Fitting an antibody to a bacterial acylphosphatase

An arginine on one helix of this acylphosphatase, an enzyme from Pseudomonadota, offered an antibody several kinds of chemistry at once: a positive charge, hydrogen bond donors and a long carbon stem. Around it lay small helical residues, a tryptophan, some glutamates and a neighbouring strand. A series of antibody Fv variants was ranked against this site. All the structures and outcomes here are computational predictions, and none has been measured experimentally.

Target sequence: MEIRHLIITGRVQGVCYRASMTQEAQRLGVTGWVRNRHDGSVEAMIAGAPEAVAAQIAWSRSGPPAARVEQVAVEPGEGEYIGFTQLPTA

Starting antibody: VH: QVQLVQSGAEVKKPGASVKVSCKAFGYTFTFYLIHWVRQAPGQGLEWVGWIIVNFGNTNYAQKFQGRVTMTRDTSISTAYMELSRLRSDDTAVYYCARADVIDDVLSIWGQGTMVTVSS VL: DIQMTQSPSSVSASVGDRVTIACRASESISSYLNWYQQRPGKAPQLLIYAASSLASGVPSRFSGSGSGTDFTLTINSLQPEDFATYYCQQNYELPFTFGGGTKLEIK

Backbone model:
């Protein structure tokens, strides 16, 4: 079980990033959450099997077609999650 | 042992295309990114782009947008970079390099493929 | 794009010397700075990542420091195999960019 905290920057808001990430997380069996930040970034917490978490991070570096991802900062994460949810902007 | 083995040297005329291959050994190919970096003779390193092996998604430096295509064949653990409409200033050694998706650091490099473009 | 500037462009040194190579980013890249060594006729090899972390198998005479915009590679007690070209590279944001290189030559 692996848990990672992501900060994703670039043209990543207003491009269906959160909805697309949620769909991919559901496909991979990844739990956690995703939200927009007021600074224009997308923030996520992702939890799951090491292979599933790695696949989610790989997807995040590209995002949906309209996104222009410039960075995915990956840090250790924490918590326990059921499902994958979109949270309010912070 | 983990390694990347690239196709052999190529000599091309201006206007042609080249496709360089990069075969991965000793690790699970789909867990990583493959980056392409080039080096003109006597010059420094220049990032060309990457492919996310699992998904096939790519990102190219703006200079190469429209001329480069990166692909992969996961059944044979091989990545490809194709560069079209070649010019003499595309003469360079082209490297593939593997990056872990977590840190995106170019930890394993292929031996390089010399592409010479001359009229 | 983030520009990476290395200095000096070349340095002559003797075995046993201590050498310092500087790398400067045009904007803050936090600690997303990597160093590569390239011996003549060979592919680059990762030396240091995350500004200061030694890659696997890299001798402890190599060290990296810095954060933000100013970074340093230090080689203590230079060995014959260290005569090579060194590149810094930011992986903070796309497109990734490299410094112009520092050629380390035997005196």

Antibody residues carry H: for the heavy chain or L: for the light chain, and residues without a prefix belong to the target. Numbering runs sequentially along each chain.

At the start, Arg61 formed a salt bridge with H:Asp104, hydrogen bonded to the backbone of H:Val101 and H:Ile102, and lay against H:Leu33 and H:Ile52. CDR-H2 covered the helix around Ala58, while CDR-L3 met the strand at Glu70 and Gln71. Each mutant was made from the best design so far, called the working design, and compared with it.

The first mutant combined H:F55W with L:L94V and ranked far worse. In CDR-H2, H:Phe55 had rested against Glu24, Ala58 and Trp59, while L:Leu94 in CDR-L3 had shared a backbone hydrogen bond with Glu70. The mutant could not be placed reliably on the target. Tryptophan may have been too bulky, but the two swaps could not be judged separately.

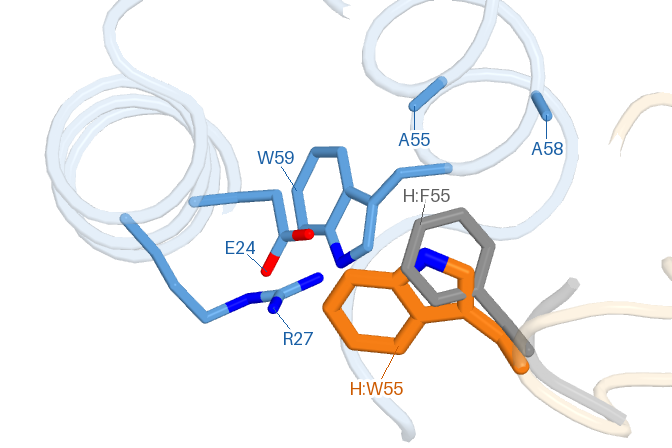
H:F55W overlaid on the earlier pose near Glu24, Ala58 and Trp59, with the old side chain gray, the new one orange and target residues blue. The close-ups each come from a single predicted structure, whose polar contacts are dashed; the text counts only contacts that most of the models share.

L:E93R, made alone, was expected to help. The original glutamate in CDR-L3 had touched Glu70, putting two negative charges close together. Arginine kept that contact with the opposite charge. No salt bridge appeared, so relief from repulsion was the likeliest explanation. This mutant became the working design.

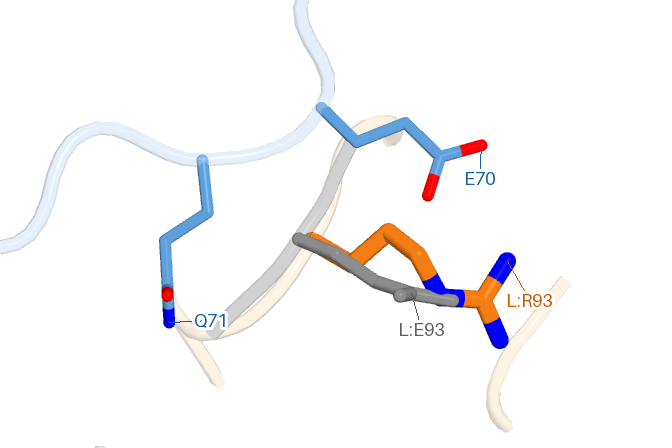
L:E93R beside Glu70 and Gln71.

Pairing H:F55P with L:R93K gave a far worse ranking. H:Phe55 had been lying against Ala55, Ala58 and Trp59, and L:Arg93 against Glu70, but the model now found no convincing arrangement. Lysine preserves the positive charge, whereas proline removes the aromatic ring and constrains the backbone. That made proline the stronger suspect, though an unproven one.

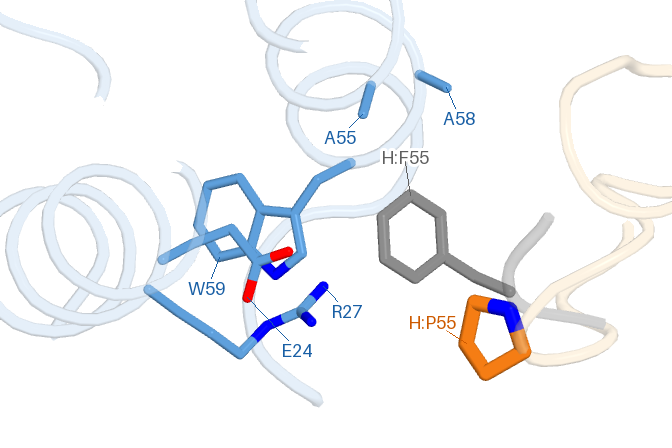
H:F55P with Ala55, Ala58 and Trp59.

Together, H:V101A and L:R93G were expected to hurt badly. H:Val101 in CDR-H3 had covered a nonpolar patch formed by Ala54, Ile57 and Ala58. Alanine offered less surface for that patch, and glycine removed the side chain that met Glu70. With no dependable structure for the mutant, either loss could have mattered.

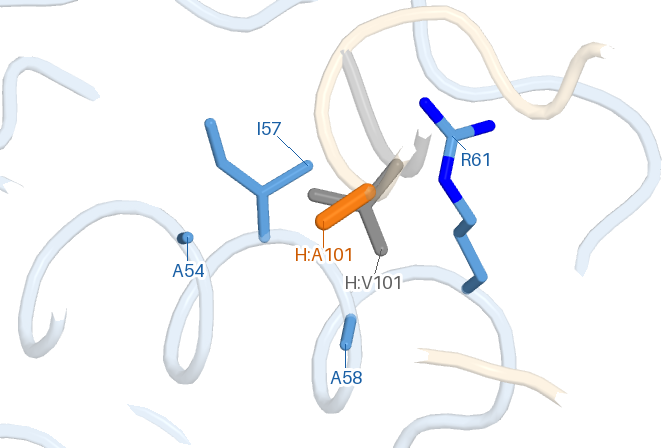
H:V101A among Ala54, Ile57, Ala58 and Arg61.

A mutant carrying H:F55Y and H:V101I ranked about the same as the working design. The tyrosine stayed against Ala58 and Trp59, touched Glu24, and added hydrogen bonds to Glu24 and the backbone of Ala55. Isoleucine reproduced valine's contacts, including the backbone bond to Arg61. The contacts did not explain why the added bonds brought no net gain, and the pair was set aside.

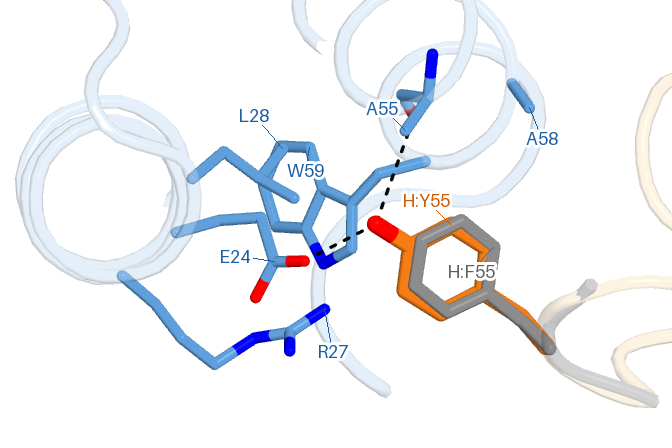
H:F55Y near Glu24, Ala55, Ala58 and Trp59.

Next came H:N54L with L:Y32F, which ranked far better. In CDR-H2, H:Asn54 had only grazed Ala55, whereas leucine settled against it, a sensible match for alanine's methyl group. In CDR-L1, L:Tyr32 had brushed Gln71 and Ala73, and phenylalanine, lacking the hydroxyl, made fuller contact with Gln71. Closer packing by less polar side chains plausibly explained the gain, although the share of each swap was unknown. Both entered the working design.

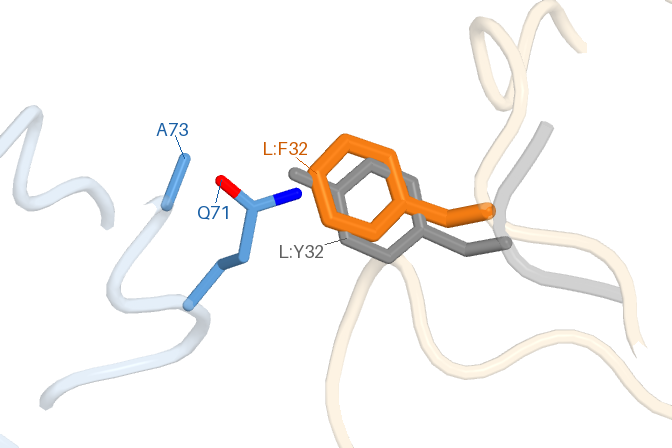
L:Y32F next to Gln71 and Ala73.

The single swap H:F31Y left the ranking essentially unchanged. This CDR-H1 ring leaned on Glu51 before and after, and the added hydroxyl found no hydrogen bond partner on the target. Either ring seemed to serve, and phenylalanine stayed.

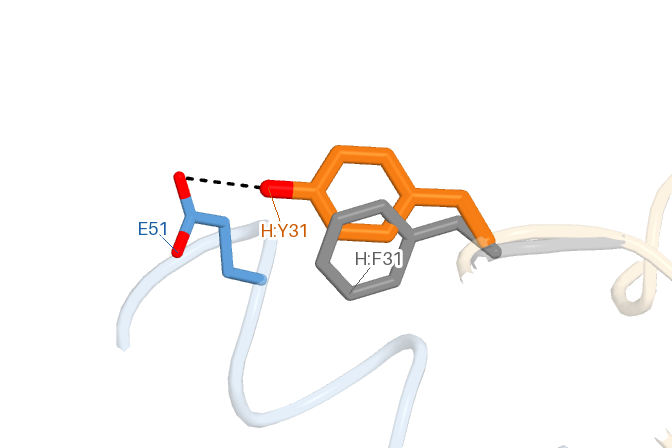
H:F31Y alongside Glu51.

With H:L33V and H:V101E, the antibody ranked far worse. H:Leu33 in CDR-H1 had supported Arg61, and H:Val101 had sat on the Ala54, Ile57 and Ala58 patch. No trustworthy pose emerged. Burying a carboxylate against nonpolar side chains is usually costly, and the shorter valine may have fallen short of Arg61, so both swaps had a way to do harm.

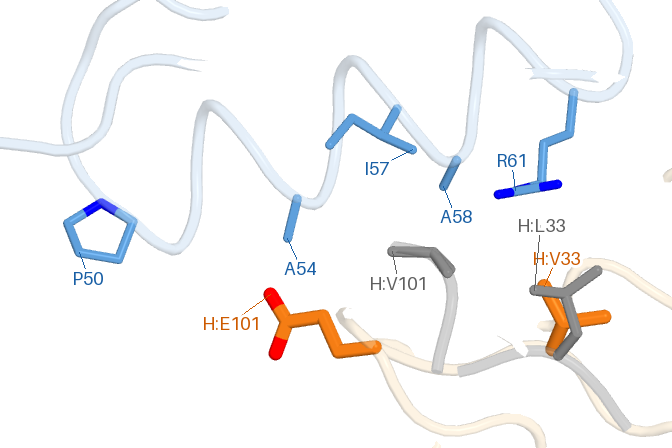
H:V101E and H:L33V overlaid on the earlier pose, with Ala54, Ile57, Ala58 and Arg61.

H:D104Q on its own was expected to hurt a great deal. The CDR-H3 aspartate had pressed against Arg61 and paired with its charge, but neutral glutamine made no lasting contact with the target. The antibody also shifted, parting H:Leu33 from Arg61 and L:Phe32 from Gln71. Because one swap disturbed both chains, the salt bridge appeared to help position the whole Fv.

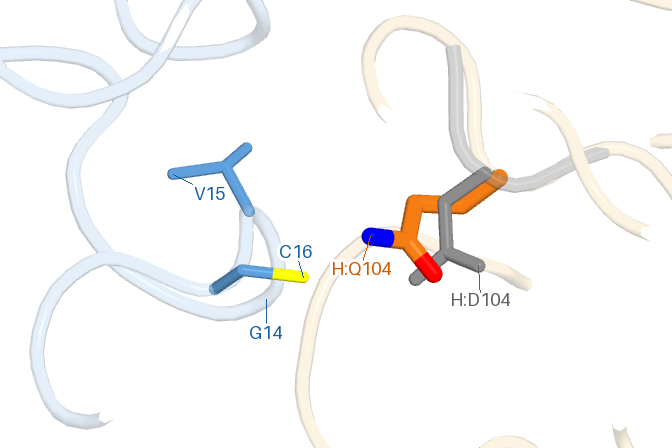
H:D104Q, with the earlier antibody overlaid on the new pose near Gly14, Val15 and Cys16.

The combination of H:N57Q and L:L94V ranked worse. H:Asn57 in CDR-H2 had hydrogen bonded to Ser62, and glutamine, one carbon longer, still touched the serine but lost the bond. L:Val94 retained the backbone bond to Glu70, which needs no particular side chain atoms. The missing bond to Ser62 was the visible difference, but a cost from valine could not be excluded.

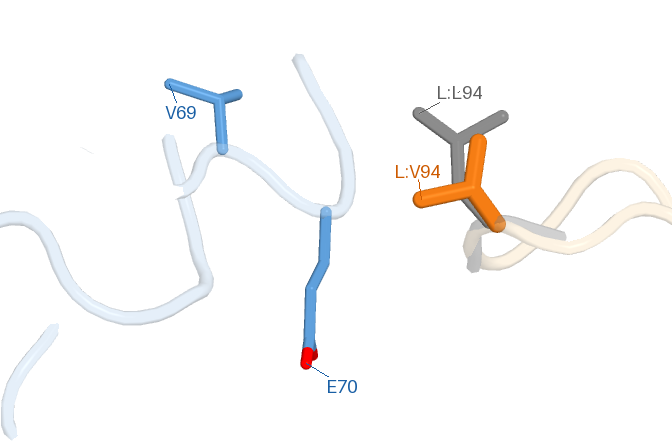
L:L94V beside Val69 and Glu70.

Two CDR-H2 swaps, H:I52E and H:N57H, produced a much worse ranking. H:Ile52 had spanned Ala58, Arg61 and Ser62, while glutamate reached only Ala58 and formed no salt bridge with the arginine. Histidine preserved the hydrogen bond to Ser62. Elsewhere, H:Trp50 came against Arg61 and L:Leu94 against Glu70, and L:Phe32 left Gln71. The thinner nonpolar cover over the helix looked the more likely cause.

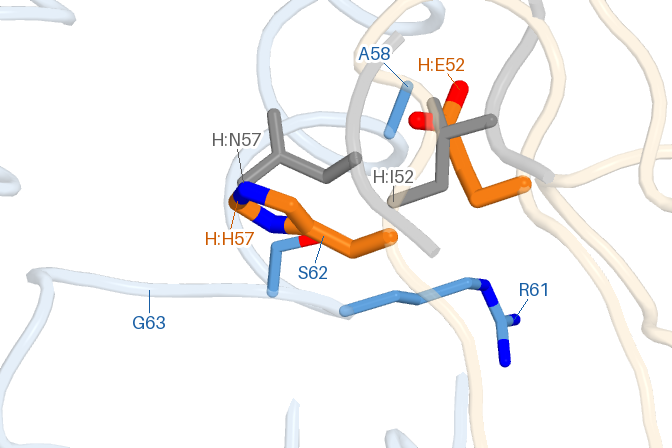
H:I52E and H:N57H with Ala58, Arg61 and Ser62.

At the same positions, H:I52W and H:N57V were expected to hurt severely. The model could not settle on a complex, leaving only the old contacts to reason from. Tryptophan may have crowded the space that isoleucine had filled beside Ala58 and Arg61, and valine's side chain could not replace asparagine's hydrogen bond to Ser62.

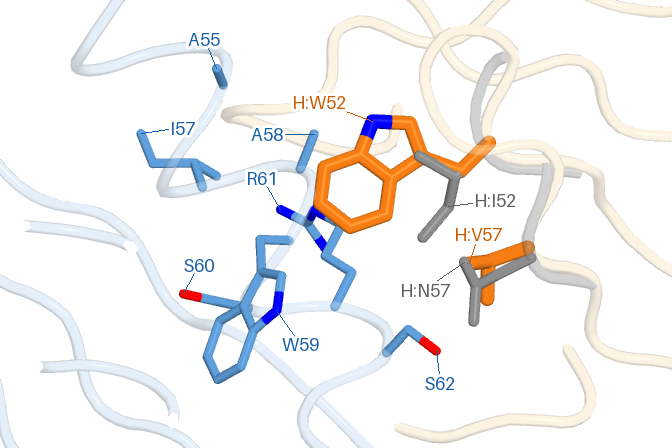
H:I52W and H:N57V overlaid on the earlier pose around Ala58, Arg61 and Ser62.

Another mutant joined H:I52S to H:I102F and ranked far worse. The small serine scarcely reached Ala58 and gave up Arg61 and Ser62, while H:Trp50 again met Arg61. In CDR-H3, phenylalanine kept the backbone bond to Arg61 but traded isoleucine's contact with Val74 for Arg4, Ala54 and Ile57. Those new contacts either failed to offset the loss at H:Ile52 or carried a cost of their own.

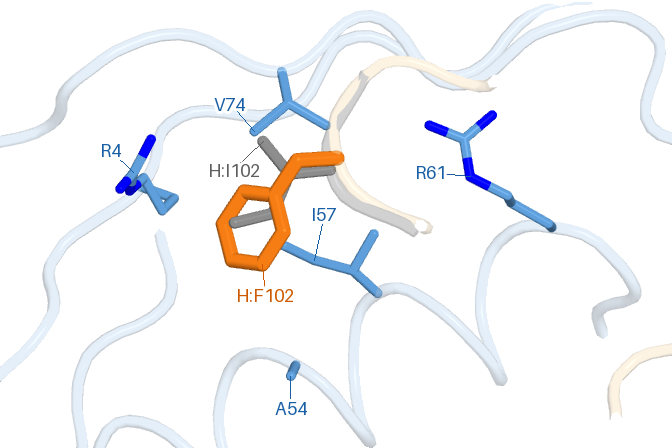
H:I102F among Arg4, Ala54, Ile57, Arg61 and Val74.

Tried by itself, H:V101A ranked worse. Alanine held on to Ala58 and the backbone bond to Arg61, but no longer reached Ala54 or Ile57. A new contact between H:Phe55 and Glu24 did not make up the difference. With the hydrogen bond intact, the result suggested that valine's branched side chain mattered because it filled the nonpolar patch.

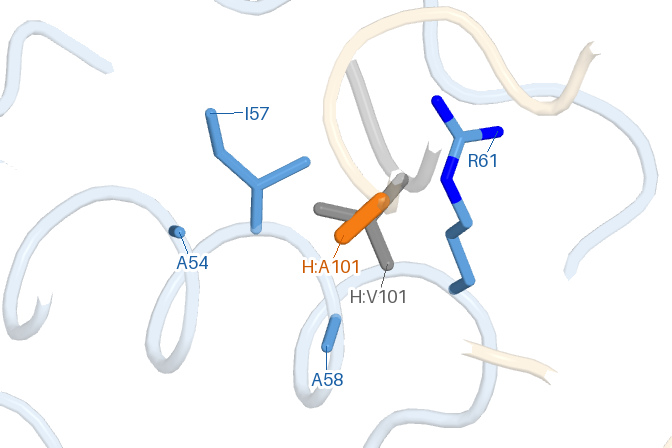
H:V101A facing Ala54, Ile57, Ala58 and Arg61.

When H:I52V accompanied H:V101A, the mutant ranked far worse than the working design. Alanine behaved as before, and H:Val52 touched Ala58 without reaching Arg61 or Ser62. H:Trp50 picked up both of those residues, H:Phe55 exchanged Ala58 for Glu24, and L:Phe32 lost Gln71. Since H:V101A alone had done less damage, trimming just one carbon from H:Ile52 seemed costly, at least in this pairing.

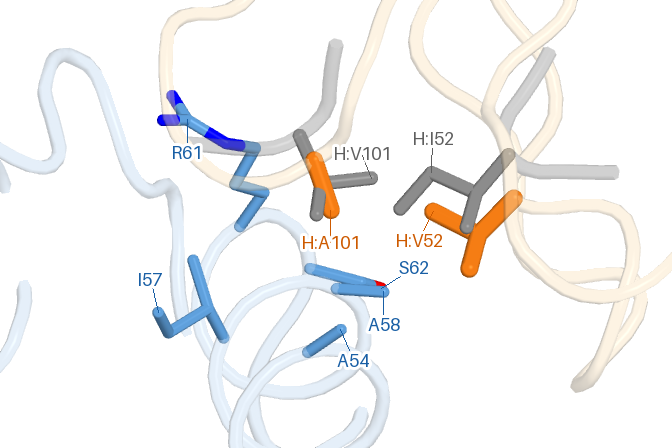
H:V101A and H:I52V with Ala54, Ile57, Ala58, Arg61 and Ser62.

H:F55Y combined with L:A55Q was expected to help. H:Phe55 had been touching Ala58 and Trp59. Tyrosine kept both, lay against Glu24, and hydrogen bonded to Glu24 and the backbone of the target's Ala55. In CDR-L2, neither L:Ala55 nor the glutamine replacing it made consistent contact with the target. The contacts therefore pointed to the tyrosine, but it had made the same bonds without a gain when paired with H:V101I in an earlier working design. Its value may have depended on the surrounding residues, or the glutamine may have acted indirectly. Both swaps were kept.

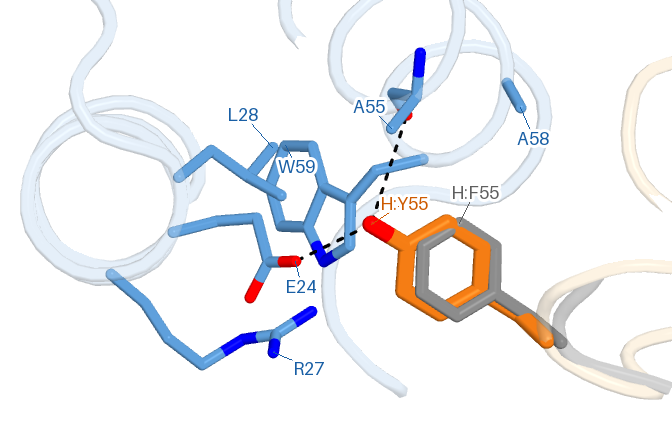
H:F55Y with Glu24, Ala55, Ala58 and Trp59.

That mutant was the best of the series. Carrying H:N54L, H:F55Y, L:Y32F, L:A55Q and L:E93R, it ranked far better than the starting antibody, and its interface was predicted with confidence.

Final antibody: VH: QVQLVQSGAEVKKPGASVKVSCKAFGYTFTFYLIHWVRQAPGQGLEWVGWIIVLYGNTNYAQKFQGRVTMTRDTSISTAYMELSRLRSDDTAVYYCARADVIDDVLSIWGQGTMVTVSS VL: DIQMTQSPSSVSASVGDRVTIACRASESISSFLNWYQQRPGKAPQLLIYAASSLQSGVPSRFSGSGSGTDFTLTINSLQPEDFATYYCQQNYRLPFTFGGGTKLEIK

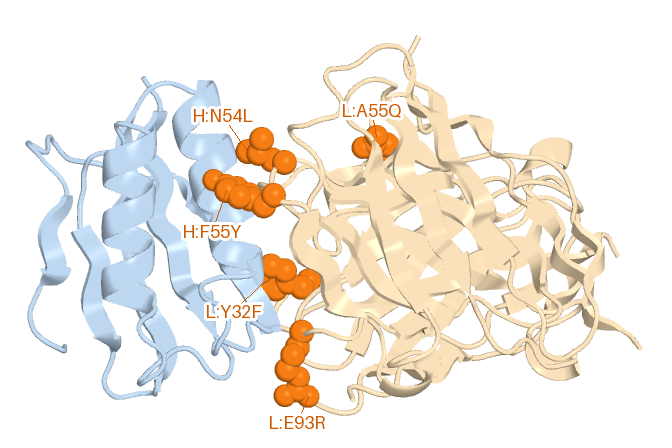
The whole final complex, with the target pale blue, the antibody pale orange and side chains that differ from the start shown as orange spheres.

The predictions favored a binder built around Arg61 and its helix. That meant a negative charge at H:Asp104, the backbone of H:Val101 and H:Ile102 placed to accept hydrogen bonds, and nonpolar support from H:Leu33 and H:Ile52. The patch of Ala54, Ile57 and Ala58 suited a branched hydrophobic residue such as H:Val101, with isoleucine tolerated in one pairing.

Around that core, the preferred design placed H:Leu54 on Ala55, H:Tyr55 between Trp59 and Glu24, a hydrogen bond partner for Ser62 at H:Asn57, and L:Phe32 on Gln71, though the evidence for each came from paired swaps. Near Glu70, L:Arg93 was favored over an acid. The predictions argued against neutralizing H:Asp104 or shrinking H:Val101. Less directly, they also warned against putting a charge on the nonpolar patch, exchanging H:Tyr55 for proline or tryptophan, and replacing H:Ile52 with a smaller, bulkier or charged side chain.